Engineer: The target is UPF0122 protein PBV87_13690 from Eubacteriales: MEKFVEVSYLYDFYESLLTDKQRDLLMRYYFDDLSLGELATTYNISRQSVFDTIKKAEQKMLDLESKLELWTKYVKQEKILTEVKDKLKQCSPLGETEKEKQLQEAIALLEQLSSEM

The starting antibody Fv, numbered sequentially along each chain, is: VH: EVQLQQSGGELAKPGASVKMSCKSSGYGSNRRIMHWAKQAAGAGLEWIGYIIPSFGYAAYNAAFKGKATLAADKSSSTAYMAAAALTSEDSAVYYCARDFFGAMGYWGQGTTLTVSS VL: DVLMTQAPLTLPVSLGDQASISCRSSQALVDSNGDTYLEWYLQKPGQSPALLIYKVSERYSGVPDRFSGSGSGTDFTLKISRVEAEDLGVYYCFQSLHRPYTFGGGTKLEIK

Predicted starting complex, target first:
Amino acid sequence: MEKFVEVSYLYDFYESLLTDKQRDLLMRYYFDDLSLGELATTYNISRQSVFDTIKKAEQKMLDLESKLELWTKYVKQEKILTEVKDKLKQCSPLGETEKEKQLQEAIALLEQLSSEM
Amino acid sequence: EVQLQQSGGELAKPGASVKMSCKSSGYGSNRRIMHWAKQAAGAGLEWIGYIIPSFGYAAYNAAFKGKATLAADKSSSTAYMAAAALTSEDSAVYYCARDFFGAMGYWGQGTTLTVSS
Amino acid sequence: DVLMTQAPLTLPVSLGDQASISCRSSQALVDSNGDTYLEWYLQKPGQSPALLIYKVSERYSGVPDRFSGSGSGTDFTLKISRVEAEDLGVYYCFQSLHRPYTFGGGTKLEIK
Repeated sequence: MEKFVEVSYLYDFYESLLTDKQRDLLMRYYFDDLSLGELATTYNISRQSVFDTIKKAEQKMLDLESKLELWTKYVKQEKILTEVKDKLKQCSPLGETEKEKQLQEAIALLEQLSSEM
Repeated sequence: EVQLQQSGGELAKPGASVKMSCKSSGYGSNRRIMHWAKQAAGAGLEWIGYIIPSFGYAAYNAAFKGKATLAADKSSSTAYMAAAALTSEDSAVYYCARDFFGAMGYWGQGTTLTVSS
Repeated sequence: DVLMTQAPLTLPVSLGDQASISCRSSQALVDSNGDTYLEWYLQKPGQSPALLIYKVSERYSGVPDRFSGSGSGTDFTLKISRVEAEDLGVYYCFQSLHRPYTFGGGTKLEIK
């Protein structure tokens, strides 16, 4: 995934599990466009230390996602909810048999969502 | 019912500026990445850029740097695209699209911009 | 910029035929996790584009299973097993890994 998109989604789910230094360096580097040199000066550490801290933070979030799948589960849940809404919205113009089919499919999707929580 | 609602068509004079909006609805919609694309009459699609509302971070196709400015208002779940120094080359349909794992998962209806000669 | 080249530019078919559209990228679209970021969109006449396929082969919500995507590296294919009238329009491939993100030039699917 493109790096800025990936980091933004991982951060939304896992930022509370990073250290304060990791969060601050990551945010300033990616979303405030600060250079490694500018951050090194601000934190009074080497450029390599800034880079290593950012990479460790990224890897920690990737490792958390590989185990917890919070982002993956969120996207799956949103997809299921969207399908349920679409099926329920489509029921209005249908005959009774097709309405029942759409309702049963929506119920089955809600049961699937419930079991995955 | 409409997940992305774009502002109405615009007629502008050369040299003017316009600002168009894209309002999203649904769960978590104020934090979703929003893409923008251009389609001139009889032409293909061009990616303009995206906005990450959580961080106020925008990325641009170099072809649109200086032409387009992307912004987001999380409180209203609305993304904006402004275009400056308009010419007839800017006449097109402009789409917003909600991100889905880097793809453009759901598209607005488009805003037609016509720049008079 | 990653160049996305589609073929054919125009694809005339009869209803019920199989259709095949190719897309070639000037760079690999695989990330360090092994995922490939190639999408297919359909723009029906007078409508906004709609996502069909993401990550090469994953069908988006509501997309019929007669649509299938395949490919790896720089070569990708969209297949429609039996073309229906609602499938007519312009198909775009799209890469979402390398900034700027880029579309292919489009393939117009039309009736013979």

Analyst: All structures and outcomes here are model predictions, untested by experiment.

Engineer: What does VH Ile33Trp do in CDR-H1?

Analyst: It makes the design far less likely to bind, by the model. Ile33 rests against target Val5 and Tyr9, while the variant has no reliable placement. The bulky indole probably cannot fit against that helix.

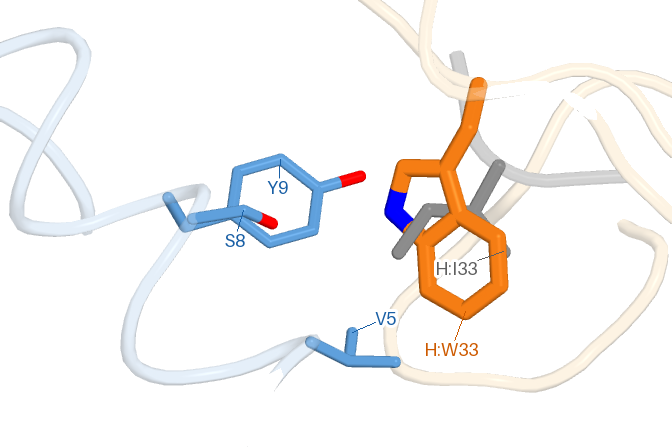
VH Ile33Trp near target Val5, Ser8 and Tyr9, with the old side chain gray, the new one orange and target residues blue. The close-ups each come from a single predicted structure, whose polar contacts are dashed; the text goes by what most predictions agree on, which may be fewer bonds.

Engineer: And VH Asp99Ile, in CDR-H3?

Analyst: Predicted affinity decreases sharply. Asp99 touches and hydrogen-bonds to target Tyr9. Isoleucine's side chain cannot make that bond, which may be why no dependable complex emerges.

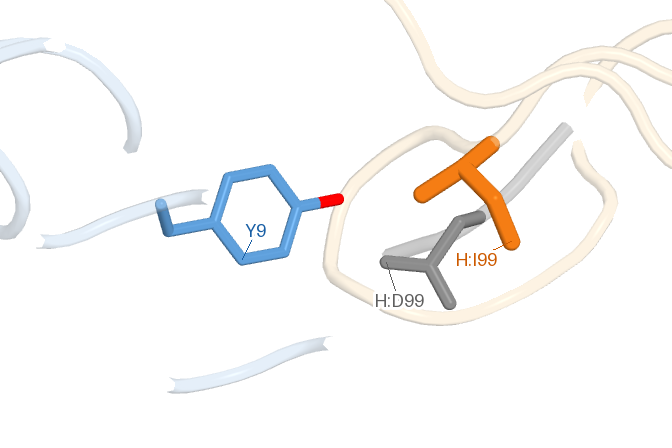
VH Asp99Ile beside target Tyr9.

Engineer: What about VH Phe55Ile, in CDR-H2?

Analyst: Predicted affinity decreases. Phe55 spans target Ser8, Tyr11, Met27 and Phe31, whereas isoleucine reaches only Phe31. Although VL Asn33 gains a hydrogen bond to target Glu6, this largely hydrophobic patch seems to need the broad ring.

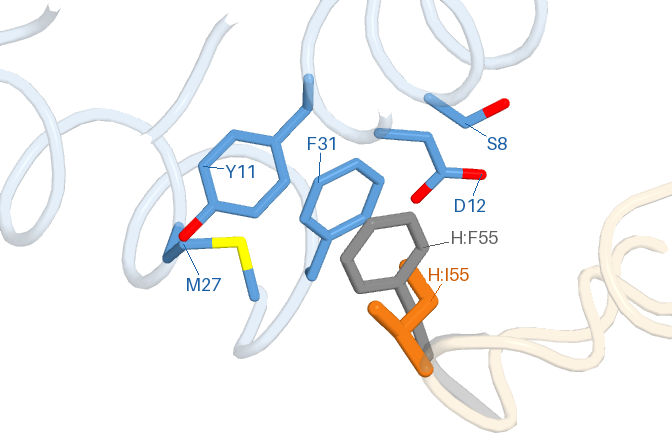
VH Phe55Ile with target Ser8, Tyr11, Met27 and Phe31.

Engineer: How does nearby VH Tyr57Leu fare?

Analyst: By the model, it is much less likely to bind. Tyr57 lies against target Phe4 and Phe31, and the leucine variant cannot be positioned with confidence. Those aromatic rings may favor an aromatic partner.

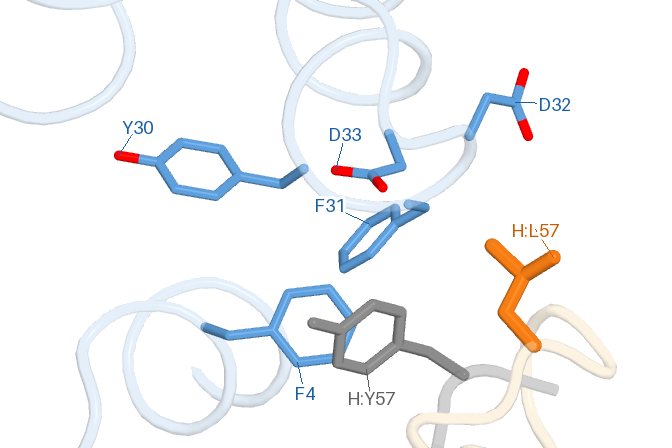
VH Tyr57Leu near target Phe4, Tyr30 and Phe31.

Engineer: Suppose VH Arg31Lys comes together with VL Tyr37Trp, in CDR-L1.

Analyst: Predicted affinity increases, and this becomes the parent. Neither side chain at VH 31 contacts the target consistently. VL Trp37 gives up tyrosine's hydrogen bond to the backbone of target Met1 but still lies against that residue.

Elsewhere, VH Phe101 gains contact with target Tyr9 and Tyr74, including a hydrogen bond from its backbone to Tyr9. VL Asp31 also no longer sits near the like charge of target Glu6. This step alone cannot divide the credit between the replacements.

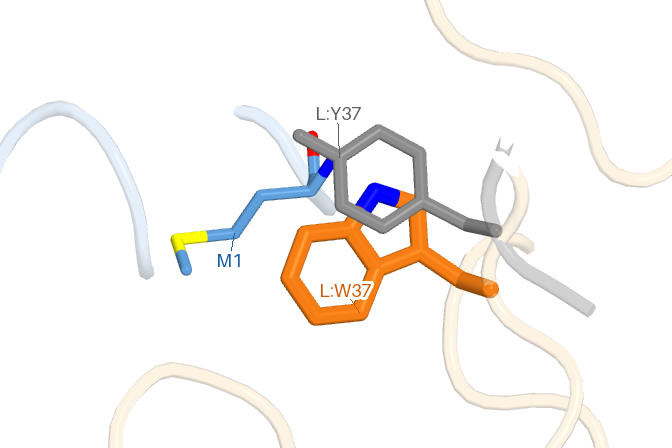
VL Tyr37Trp beside target Met1.

Engineer: On that parent, what about VH Ile52Val with VL Arg99Gly?

Analyst: The pair is far less likely to bind, by the model. VH Ile52 contacts target Ser8 and Phe31, while valine only grazes Ser8. Glycine loses VL Arg99's salt bridge to target Glu2 and its contact with Phe4. Either loss could be responsible, and a new hydrogen bond from VH Ser54 to target Asp12 does not compensate.

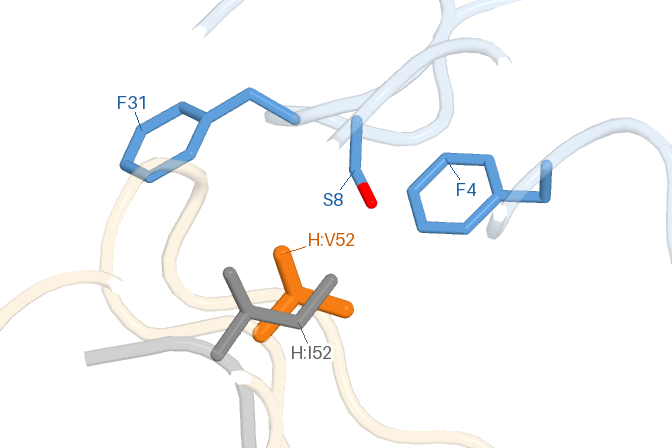
VH Ile52Val with target Phe4, Ser8 and Phe31.

Engineer: How does VH Ile33Trp behave in this background?

Analyst: Predicted affinity again decreases steeply. Isoleucine touches target Val5 here, and tryptophan leaves the binding arrangement uncertain, consistent with crowding.

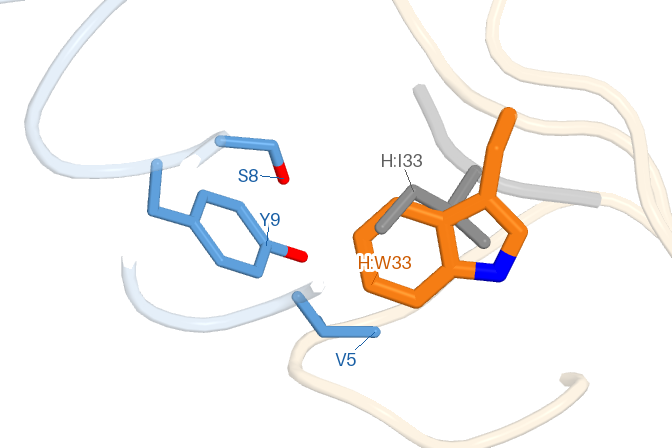
VH Ile33Trp near target Val5, Ser8 and Tyr9.

Engineer: And VL Tyr101Asn, in CDR-L3?

Analyst: Predicted affinity is about the same, so the parent stays. Tyrosine touches and hydrogen-bonds to target Glu2, while asparagine makes no lasting contact. That bond appears dispensable, perhaps because VH Tyr50 and VL Arg99 also hold Glu2.

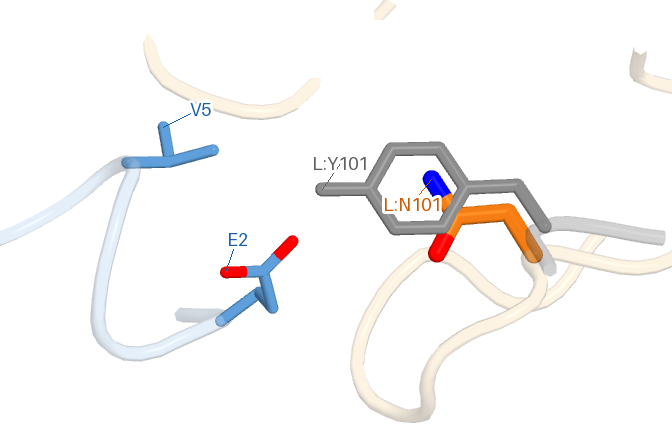
VL Tyr101Asn near target Glu2 and Val5.

Engineer: What does VH Tyr57Leu do to this parent?

Analyst: It brings a large decrease in predicted affinity. Leucine keeps target Phe31 but loses Phe4. VH Ile52 picks up Phe4, yet VL Arg99 loses it, and VH Phe101's backbone bond to target Tyr9 disappears. Tyrosine's ring may help seat the wider interface.

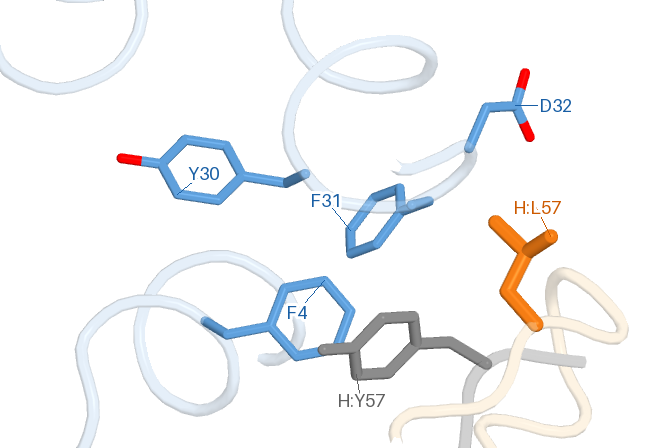
VH Tyr57Leu near target Phe4, Tyr30 and Phe31.

Engineer: What follows from VH Phe101Tyr, in CDR-H3?

Analyst: The design is more likely to bind, by the model, and becomes the parent. The ring keeps target Trp71 and Val75, loses Tyr9 and Tyr74, and gains Met1. VL Arg59's backbone now hydrogen-bonds to target Lys79, and VL Ser61 to that lysine's backbone. The added hydroxyl has no evident partner, so the benefit may come from a shift in seating.

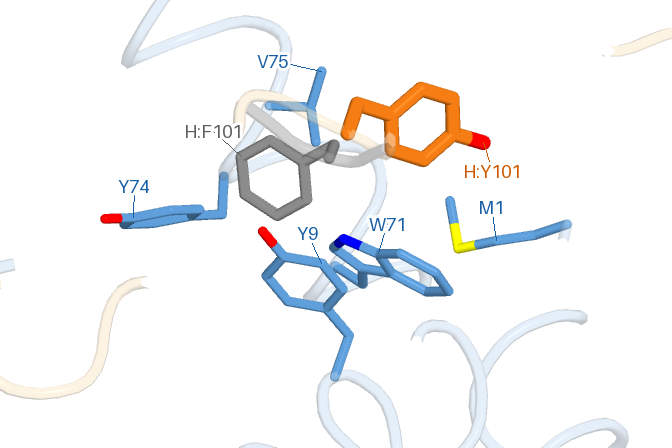
VH Phe101Tyr among target Met1, Tyr9, Trp71, Tyr74 and Val75.

Engineer: What about removing a hydroxyl, with VH Tyr50Phe in CDR-H2?

Analyst: Predicted affinity decreases. The ring still meets target Val5, but the hydrogen bond to Glu2 goes, and VL Arg99 loses contact with target Phe4. This bond to Glu2 seems to matter more than VL Tyr101's.

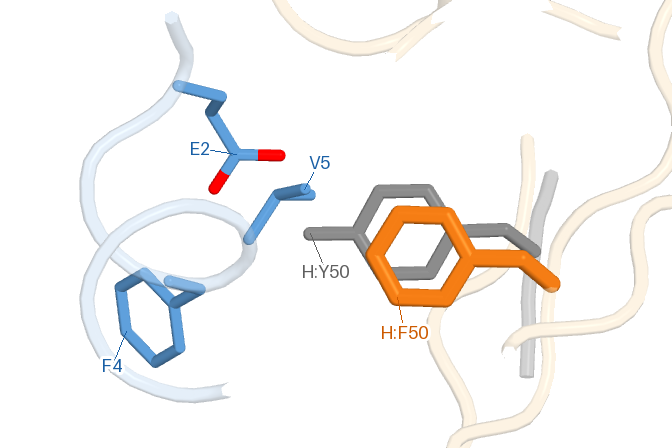
VH Tyr50Phe with target Glu2, Phe4 and Val5.

Engineer: Take VH Lys31Arg together with VH Ile33Trp.

Analyst: That combination is much less likely to bind, by the model. Lys31 has no regular target partner, Ile33 touches target Val5, and the variant has no trustworthy placement. Tryptophan is the likelier cause, given its effect alone.

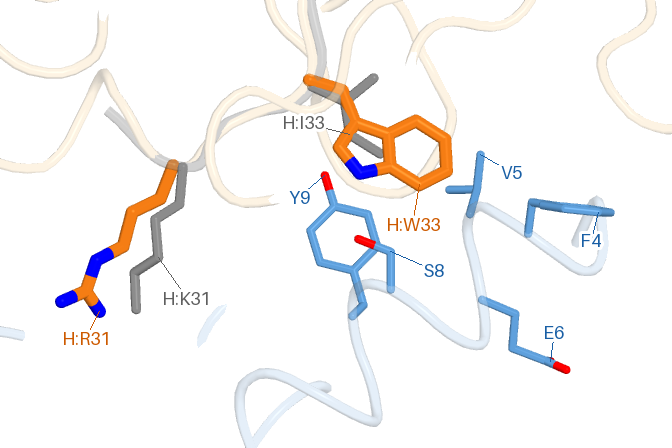
VH Ile33Trp and VH Lys31Arg, laid onto the parent's pose, near target Val5, Ser8 and Tyr9.

Engineer: What happens on reverting with VL Trp37Tyr?

Analyst: Predicted affinity decreases greatly. Tyrosine still touches target Met1 and regains the bond to its backbone, while VH Tyr27 meets target Tyr74 and VL Ser61 bonds to target Glu83. However, VH Glu1 loses its salt bridge to target Lys89, VH Phe100 leaves target Glu78, and VL Arg59 releases target Lys79.

This isolates tryptophan's value in the current parent. Its larger ring may set an orientation that supports those distant contacts.

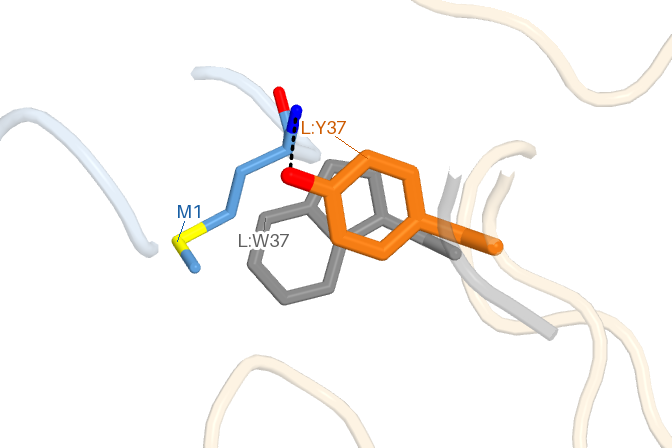
VL Trp37Tyr beside target Met1.

Engineer: And VH Ile33Trp alone, with VH Tyr101 in place?

Analyst: By the model, binding is far less likely. Isoleucine's contact with target Val5 again gives way to an unresolved complex, so the parent's changes apparently create no extra room.

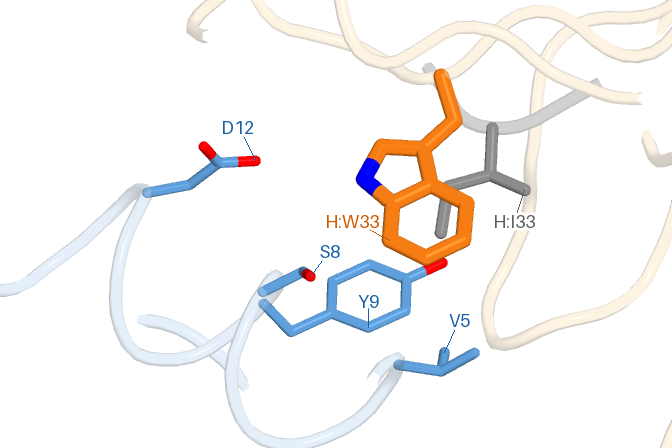
VH Ile33Trp near target Val5, Ser8, Tyr9 and Asp12.

Engineer: What if VH Ile33Trp is paired with VH Asp99Glu?

Analyst: There is a steep decrease in predicted affinity. The parent uses these positions to hold target Val5 and Tyr9, and the variant finds no convincing fit. Glutamate keeps the charge with longer reach, but tryptophan masks its individual effect.

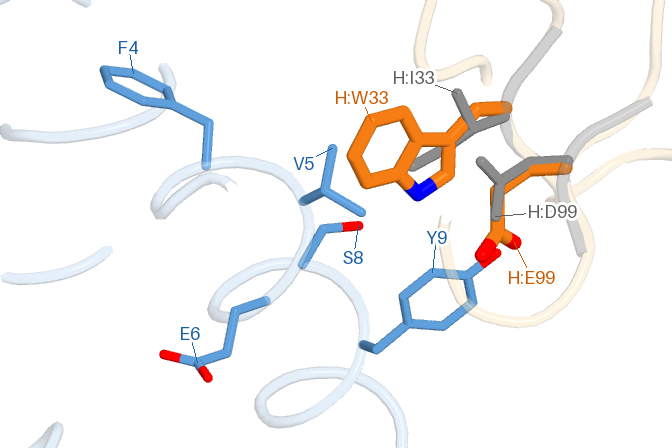
VH Ile33Trp and VH Asp99Glu, laid onto the parent's pose, near target Val5, Ser8 and Tyr9.

Engineer: How about VH Ile52Met?

Analyst: Predicted affinity is essentially unchanged, and the parent stays. Methionine keeps target Ser8 and Phe31 and extends to Phe4 and Val5. The added contacts bring no clear gain, possibly because a flexible chain costs more to immobilize.

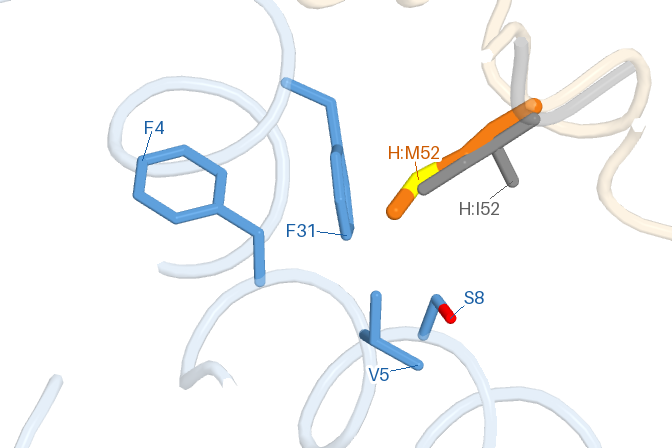
VH Ile52Met among target Phe4, Val5, Ser8 and Phe31.

Engineer: And VH Ile33Trp with VL Tyr101Arg?

Analyst: The result is far less likely to bind, by the model. The original side chains contact target Val5 and Glu2, respectively, but the variant cannot be placed reliably. Arginine could in principle pair with Glu2, though it cannot be judged alongside this tryptophan.

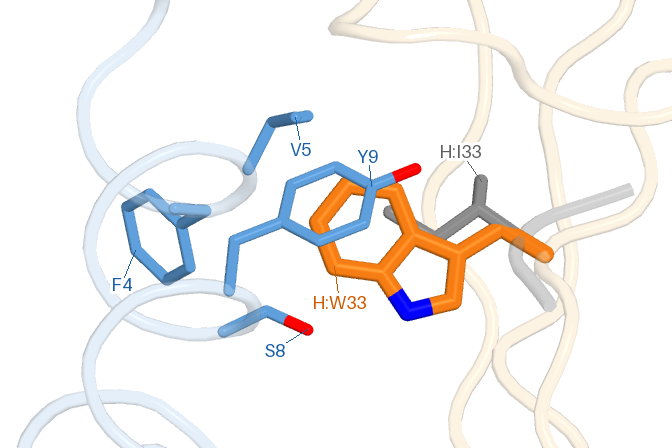
VH Ile33Trp, laid onto the parent's pose, near target Phe4, Val5, Ser8 and Tyr9.

Engineer: Which design is best overall?

Analyst: The one carrying VH Arg31Lys, VH Phe101Tyr and VL Tyr37Trp. Its predicted affinity increases greatly over the start, although the modelled interface is only moderately confident.

Its sequence is: VH: EVQLQQSGGELAKPGASVKMSCKSSGYGSNKRIMHWAKQAAGAGLEWIGYIIPSFGYAAYNAAFKGKATLAADKSSSTAYMAAAALTSEDSAVYYCARDFYGAMGYWGQGTTLTVSS VL: DVLMTQAPLTLPVSLGDQASISCRSSQALVDSNGDTWLEWYLQKPGQSPALLIYKVSERYSGVPDRFSGSGSGTDFTLKISRVEAEDLGVYYCFQSLHRPYTFGGGTKLEIK

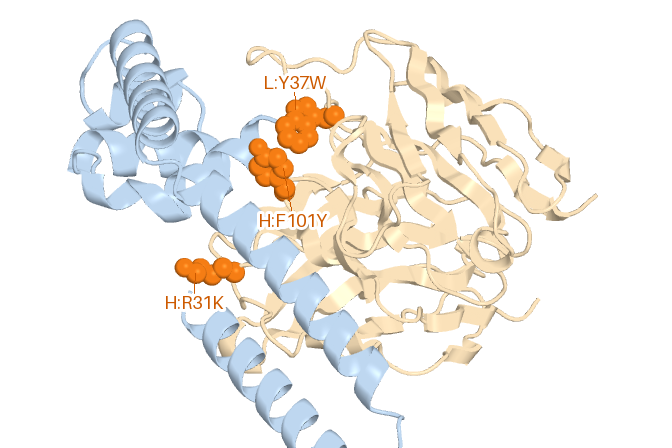
The final complex, with the target pale blue, the binder pale orange and side chains differing from the start as orange spheres.

Engineer: So what does this target want from a binder?

Analyst: The predictions favor aromatic rings over its hydrophobic patches: VH Phe55 across target Tyr11, Met27 and Phe31, and VH Tyr57 against target Phe4 and Phe31. They prefer tryptophan to tyrosine at VL 37, beside target Met1, and tyrosine to phenylalanine at VH 101, beside target Trp71 and Val75. Target Val5 suits compact VH Ile33, while VH 52 accepts isoleucine or methionine.

Among polar contacts, they favor VH Asp99 bonding to target Tyr9 and VH Tyr50 bonding to target Glu2. VL Arg99's salt bridge to Glu2 may also matter, though it is never changed alone, whereas VL 101 tolerates asparagine.

They argue against tryptophan at VH 33, aliphatic replacements at VH 55 or 57, removing the hydrogen-bonding groups at VH 50 or 99, and shrinking VH 52 and VL 99 together.